Biochemist: The target is a LysR family transcriptional regulator.

Target sequence: MFDWEDLRHFSAFSSAGSLSAAAKTLGVDHATVARRIASLEASLQLKLVDRRPRAYALTHEGQRVAELAEQMAMSSFALEHFASAGQQTVEGEVVLSAPPALLGSIIARRLGELYQRYPQLRLKLVGSKSKASLVRREADISIALARPTEPTLVVSLLGHLDYRLYASPGYLASATVRRYIGYDESQARSPQQQWLNLQAGQQPFALHSNDLRIQAQACAGGIGIACLPAFMAQEHGLKEAGSAQQTMSIEIWLAVHEDVRATPRIKAVTDFLQQQVRPLLRL

Starting binder: SLERLERRMEDAAGDLMRTYRDFMRADRRAFRDPSPRNRRRLASAASRLLRALSRFMREFERWERALNQ

A model of the two together, with the target as the first chain:
Amino acid sequence: MFDWEDLRHFSAFSSAGSLSAAAKTLGVDHATVARRIASLEASLQLKLVDRRPRAYALTHEGQRVAELAEQMAMSSFALEHFASAGQQTVEGEVVLSAPPALLGSIIARRLGELYQRYPQLRLKLVGSKSKASLVRREADISIALARPTEPTLVVSLLGHLDYRLYASPGYLASATVRRYIGYDESQARSPQQQWLNLQAGQQPFALHSNDLRIQAQACAGGIGIACLPAFMAQEHGLKEAGSAQQTMSIEIWLAVHEDVRATPRIKAVTDFLQQQVRPLLRL
Amino acid sequence: SLERLERRMEDAAGDLMRTYRDFMRADRRAFRDPSPRNRRRLASAASRLLRALSRFMREFERWERALNQ
């Protein structure tokens, strides 16, 4: 009698390339996989596997049945995930690389809903403005300040951050010399720092830091003018120190490798970013 | 009429493949631009894929049953 579980076991064998690898994926012993393949062959009256002493190989019919089984498995998986099966099938580690300020001020504060829906999910948040760790496959998902162009990546515009000049109220009320707060050498070529240098002109810098949150705190301490997004300025009670024309905008891009985008744990996080973070940014 | 059942199963498999590809394209489009229109198109593609999967499973079972009679 035909059993869809037998076909699922055969599909796992075909994908994994060995009985033991398939057995590990399925959480059974390899004798169970071998028995279910034999049961499937009997049900279909086909030889799907050429049983060699050291390795099983697919026959011509085995290859055809494996293609059908894979298509059914992929379709079932895609539908299950689309139906928002918020059950405990989403688990494991997801590494998200994103600019530290965005992680701290926007993303981390909103993780409660994600964890309520997927309690078995484990996030690793890594501060970086570049996509380098995604390209190296060390991160699963990247939020970048420039559009990635690598052909294996799928990208989505999350929105724009508008940078303006800010200072503390006390600094604006009392300062006799305009002094600036900016990035150090590590970010000297960033669009934000290059733009800030143009705004500062010949005026001195009071502080350099590689971390935008440190710059915002120093700005709140009343030592100078910083180039910040509005959400950071608001968090620190800062006031605009420049004209409305002194605005610099940066695109915020979500990126993931196409071949893993549909993975349940990765899709859960990218859906969260699209649904909970994108609406907070200007399009 | 084993041949007719086999042809129906193969047609259902082809339809399953096409609807899966359509769904994956709609999913990718909704990732790139999560507009209400693209979300509705994705939902429609998902419905078509579900129907194609259900049909394929029924035709495969009919074909297998006929083999064993």

All structures and changes in binding here are predictions, not measurements.

Is binding enhanced by swapping L to N at binder position 16?

Structural biologist: Yes, it is predicted to be enhanced. In the first helix, leucine rests against target Q71, whereas asparagine hydrogen bonds to target S75. A polar partner probably suits that serine's hydroxyl. This variant becomes the reference, the design that further swaps are made on and compared with.

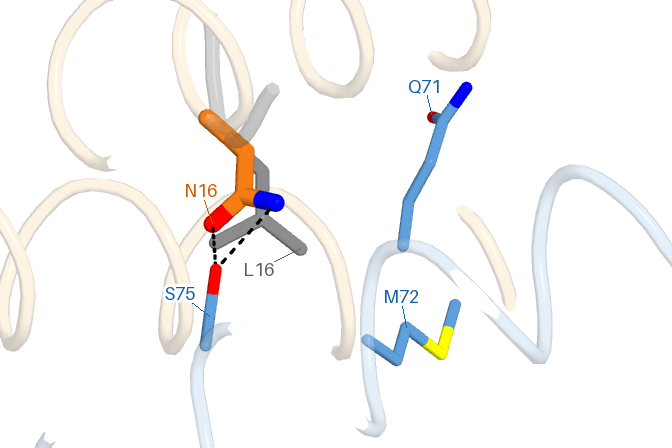
L to N at position 16 near target Q71, M72 and S75, with the old side chain gray, the new one orange and target residues blue. Dashes in these pictures mark polar contacts in a single prediction; the text follows the consensus of the predictions, so the two can differ.

Biochemist: Is binding lower or higher after A to W at position 30 together with E to A at position 64?

Structural biologist: Higher, by prediction. Binder A30, in the first helix, has no steady partner, but tryptophan reaches target Q275. In the second helix, A64 keeps glutamate's contact with target L44 and gives up F2. Either added surface or less charge beside hydrophobic residues could help, but their effects cannot be separated. Both swaps enter the reference.

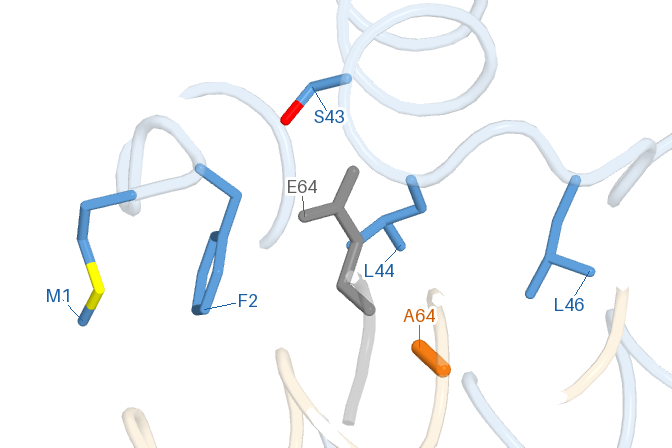
E to A at position 64, with target F2, S43 and L44.

Biochemist: Is the interaction likely to be reinforced by L to Y at position 49?

Structural biologist: No, it is predicted to be severely undermined. This second-helix leucine lies against target S75 and L79. Tyrosine hydrogen bonds to the S75 backbone and touches target A78, but leaves L79, while binder L53 loses target S76. The larger ring seems to disturb a close fit.

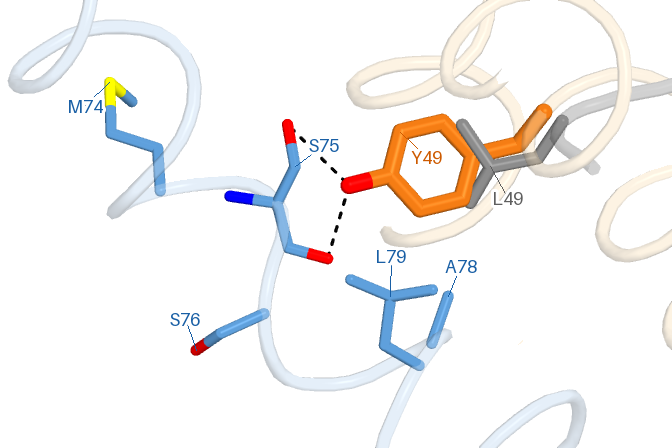
L to Y at position 49, with target S75, A78 and L79.

Biochemist: Does W to I at position 63 enhance binding?

Structural biologist: No, modelled binding is diminished. Late in the second helix, tryptophan covers target R64 and L68, while isoleucine makes no lasting contact. The smaller side chain is hydrophobic too, but probably lacks the reach.

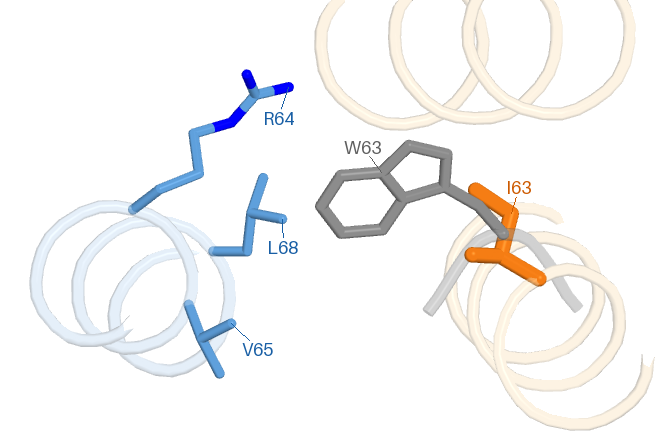
W to I at position 63, with target R64, V65 and L68.

Biochemist: Is binding lower or higher after E to K at position 61?

Structural biologist: Lower, in the prediction. From the second helix, glutamate nestles against target M1 and F2 and hydrogen bonds to their backbone. Lysine only touches F2. Its side chain cannot accept hydrogen bonds from backbone amides, which may explain the loss.

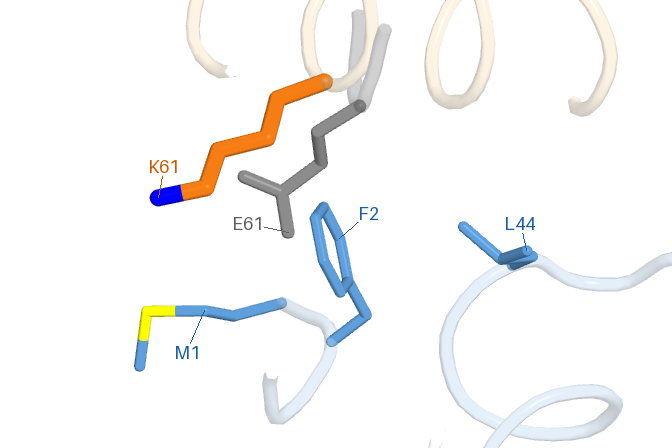
E to K at position 61, with target M1, F2 and L44.

Biochemist: Is L to A at position 42 likely to reinforce the interaction?

Structural biologist: Yes, it is expected to. Both side chains touch target F82 from the second helix. With alanine, binder W30 moves from target Q275 onto F82 and binder P34 meets target D271, although binder D27 loses its salt bridge to target K267. Trimming the leucine may make room for the tryptophan. The reference now includes A42.

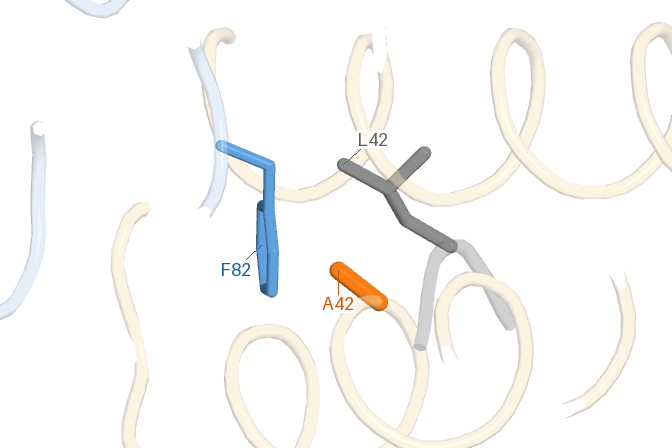
L to A at position 42, with target F82.

Biochemist: Is binding enhanced in the variant with A to L at position 13?

Structural biologist: No, computed binding is essentially unaltered. This first-helix alanine only grazes target Q71. Leucine lies against both L68 and Q71 of the target, but binder M17 loses Q71, so one contact may simply replace another. The reference keeps alanine.

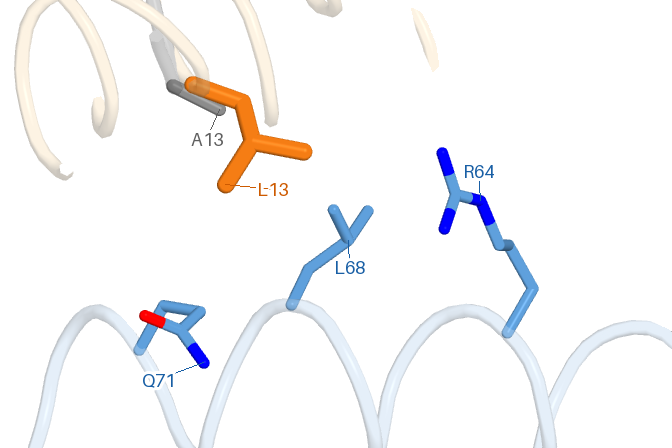
A to L at position 13, with target R64, L68 and Q71.

Biochemist: Does binding come out lower or higher with M to W at position 9?

Structural biologist: Much lower, as modelled. Either residue contacts target L68 from the first helix. With tryptophan, however, binder E10 loses its salt bridge to target R64, and binder F60 loses target L7. A rigid ring may unsettle neighbors that flexible methionine accommodates.

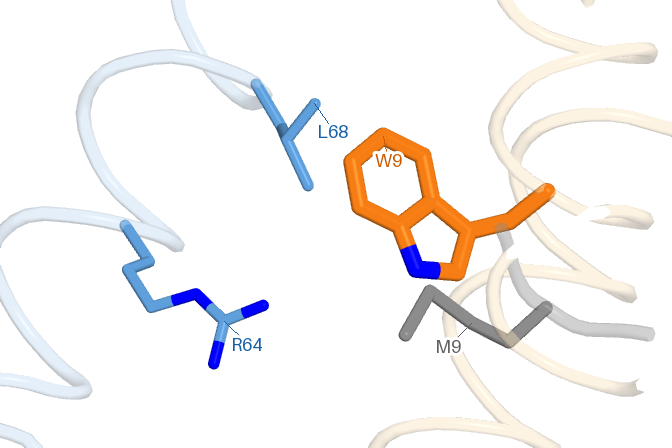
M to W at position 9, with target R64 and L68.

Biochemist: Would R to W at position 28 reinforce the interaction?

Structural biologist: No, the prediction leaves it about as it is. The first-helix arginine brushes target V154, E258 and R261, while tryptophan settles against target F272, Q275 and Q276. The contacts don't explain why that new packing brings no benefit, and the swap is not kept.

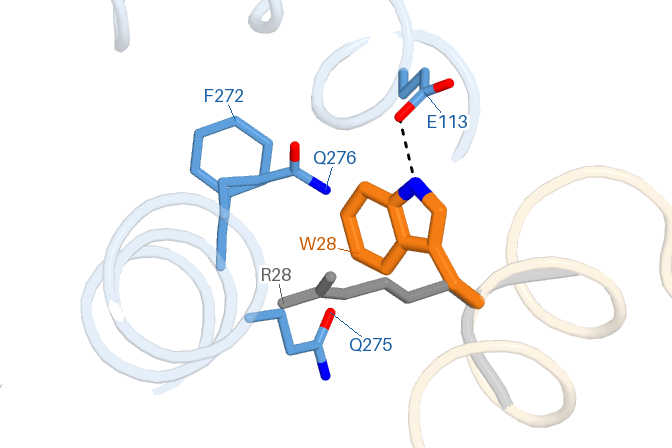
R to W at position 28, with target F272, Q275 and Q276 and the old binder overlaid on the new pose.

Biochemist: Is binding enhanced by F to R at position 56?

Structural biologist: No, it is predicted to be diminished. Phenylalanine, in the second helix, sits on target L68 and M72. Arginine keeps M72 and hydrogen bonds to target Q71, but loses L68. The new bond apparently cannot make up for putting a charge on this hydrophobic patch.

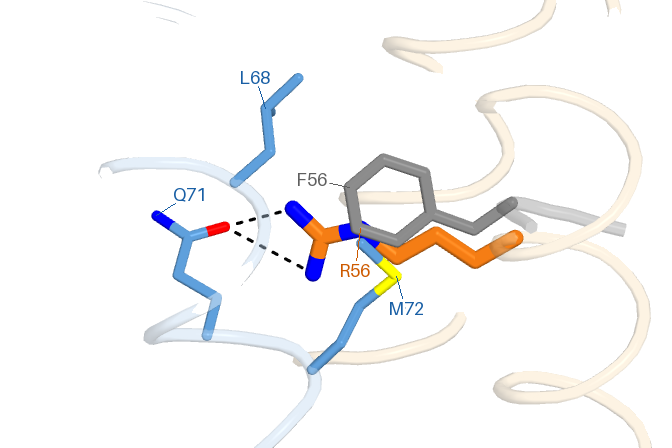
F to R at position 56, with target L68, Q71 and M72.

Biochemist: Is binding lower or higher after A to T at position 46?

Structural biologist: Predicted binding is lower. Both residues meet target F82 from the second helix, but with threonine, binder W30 and A43 lose touch with that ring. The branched side chain probably crowds the cluster around it.

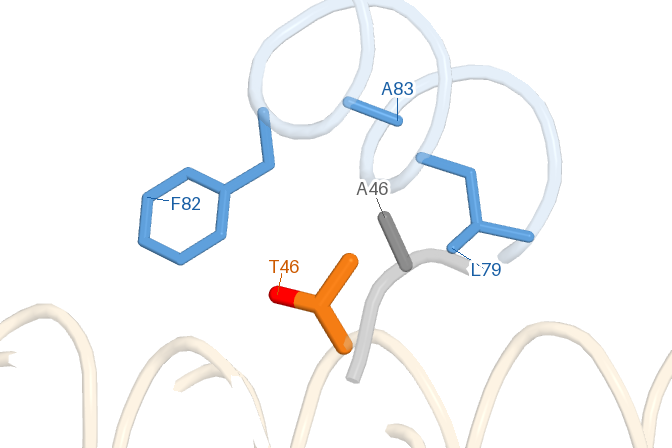
A to T at position 46, with target L79, F82 and A83.

Biochemist: Is the interaction likely to be reinforced by R to E at position 65?

Structural biologist: No, it is expected to be undermined. Near the end of the second helix, arginine hydrogen bonds to the backbone of target S43 and leans on target L44. Glutamate holds neither, plausibly because it is shorter and cannot donate a hydrogen bond to a backbone carbonyl.

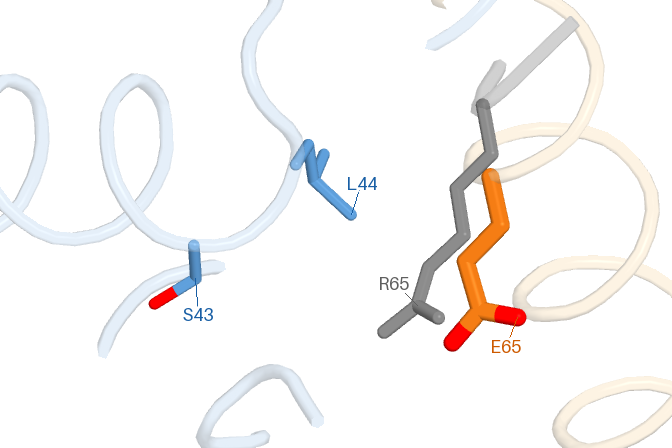
R to E at position 65, with target S43 and L44.

Biochemist: Does L to P at position 49 enhance binding?

Structural biologist: No, computed binding is greatly diminished. Leucine's packing against target S75 and L79 shrinks to a glancing contact with L79. Proline also lacks the amide hydrogen a helix relies on, so it may distort the second helix. Together with the tyrosine result, this suggests that leucine's shape matters here.

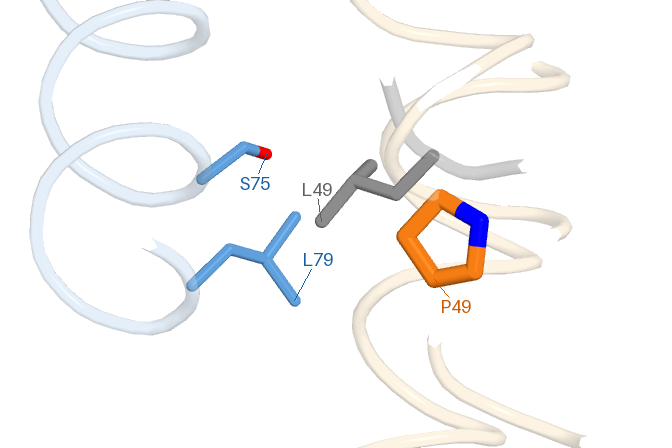
L to P at position 49, with target S75 and L79.

Biochemist: Is binding lower or higher with D to S at position 33?

Structural biologist: Neither; it is predicted to be essentially the same. This position lies in the loop between the helices, where neither residue steadily engages the target. Binder P34 loses target D271, apparently at little cost. The reference keeps aspartate.

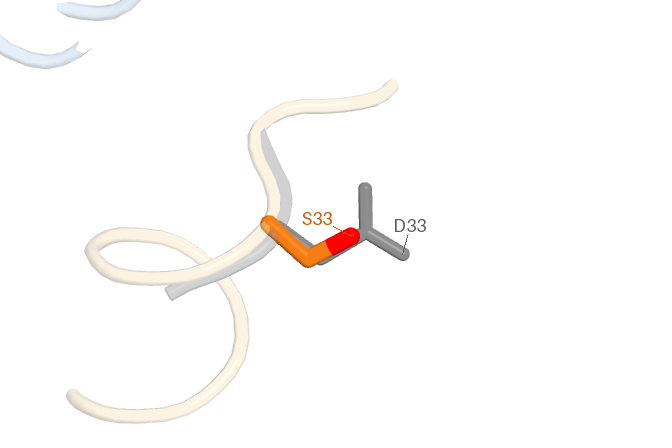
D to S at position 33, with the old binder overlaid on the new pose and no target residue near enough to draw.

Biochemist: Is M to Y at position 24 likely to reinforce the interaction?

Structural biologist: No, the modelled interaction stays much as it is. Methionine, in the first helix, only skims target A78 and E258, and tyrosine finds no stable partner. There seems to be little to lose here, and the reference is unchanged.

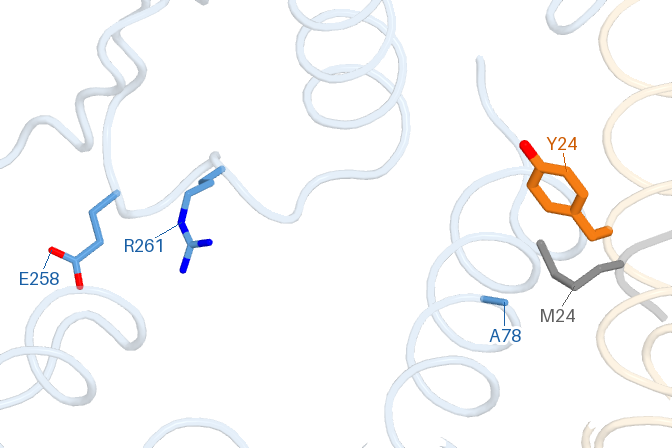
M to Y at position 24, with target A78, E258 and R261.

Biochemist: Is binding enhanced by combining A to V at position 42 with A to E at position 64?

Structural biologist: No, predicted binding is sharply diminished. Valine still touches target F82, but binder W30 and A43 come away from it. At the other end of the second helix, glutamate keeps target L44 and adds F2. Crowding at F82 and a charge beside hydrophobic residues would both fit the earlier variants, but neither swap can be singled out.

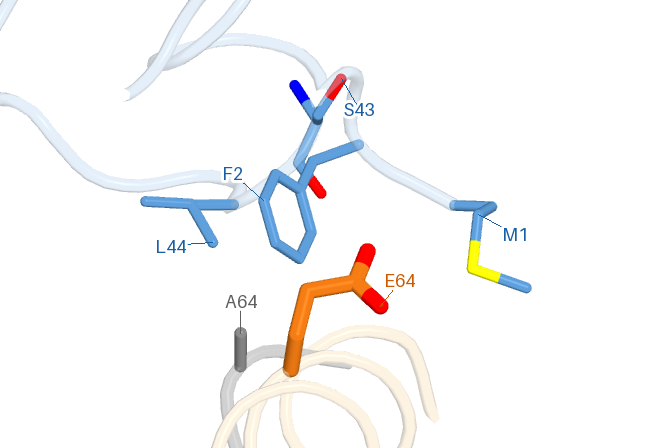
A to E at position 64, with target F2, S43 and L44 and the old binder overlaid on the new pose.

Biochemist: Which design is best overall?

Structural biologist: The one carrying L to N at position 16, A to W at position 30, L to A at position 42 and E to A at position 64. Its predicted binding is far better than the starting binder's, and its interface is modelled with confidence.

Its sequence is: SLERLERRMEDAAGDNMRTYRDFMRADRRWFRDPSPRNRRRAASAASRLLRALSRFMREFERWARALNQ

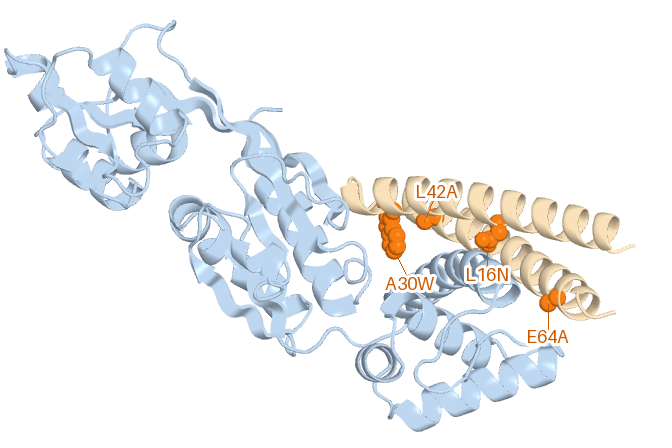
The whole final complex, with the target pale blue, the binder pale orange and side chains that differ from the start as orange spheres.

Biochemist: What does this target want from a binder?

Structural biologist: The predictions favor well-fitted hydrophobic side chains along the target helix bearing L68, M72 and L79. On the binder, that means flexible methionine at position 9, leucine at 49, and aromatic rings at 56 and 63. Binder Y20, F23, L53 and F60 also line that helix, and F31 sits among target V154, V256 and T270, though no swap tests them. Around target F82, the preferred arrangement is small alanines at binder positions 42 and 46, with W30 alongside.

Polar side chains are favored where they have a matching partner: binder N16 with target S75, binder E61 with the backbone of target F2, and binder R65 with the backbone of target S43. Alanine at binder position 64 accompanies the better designs, but is never tested alone.

The predictions argue against extra bulk at positions 9, 42 and 46, tyrosine or proline at 49, arginine at 56, a smaller side chain at 63, and charge reversal at 61 or 65. The swaps at 13, 24, 28 and 33 make little computed difference, even where they add contact with the target.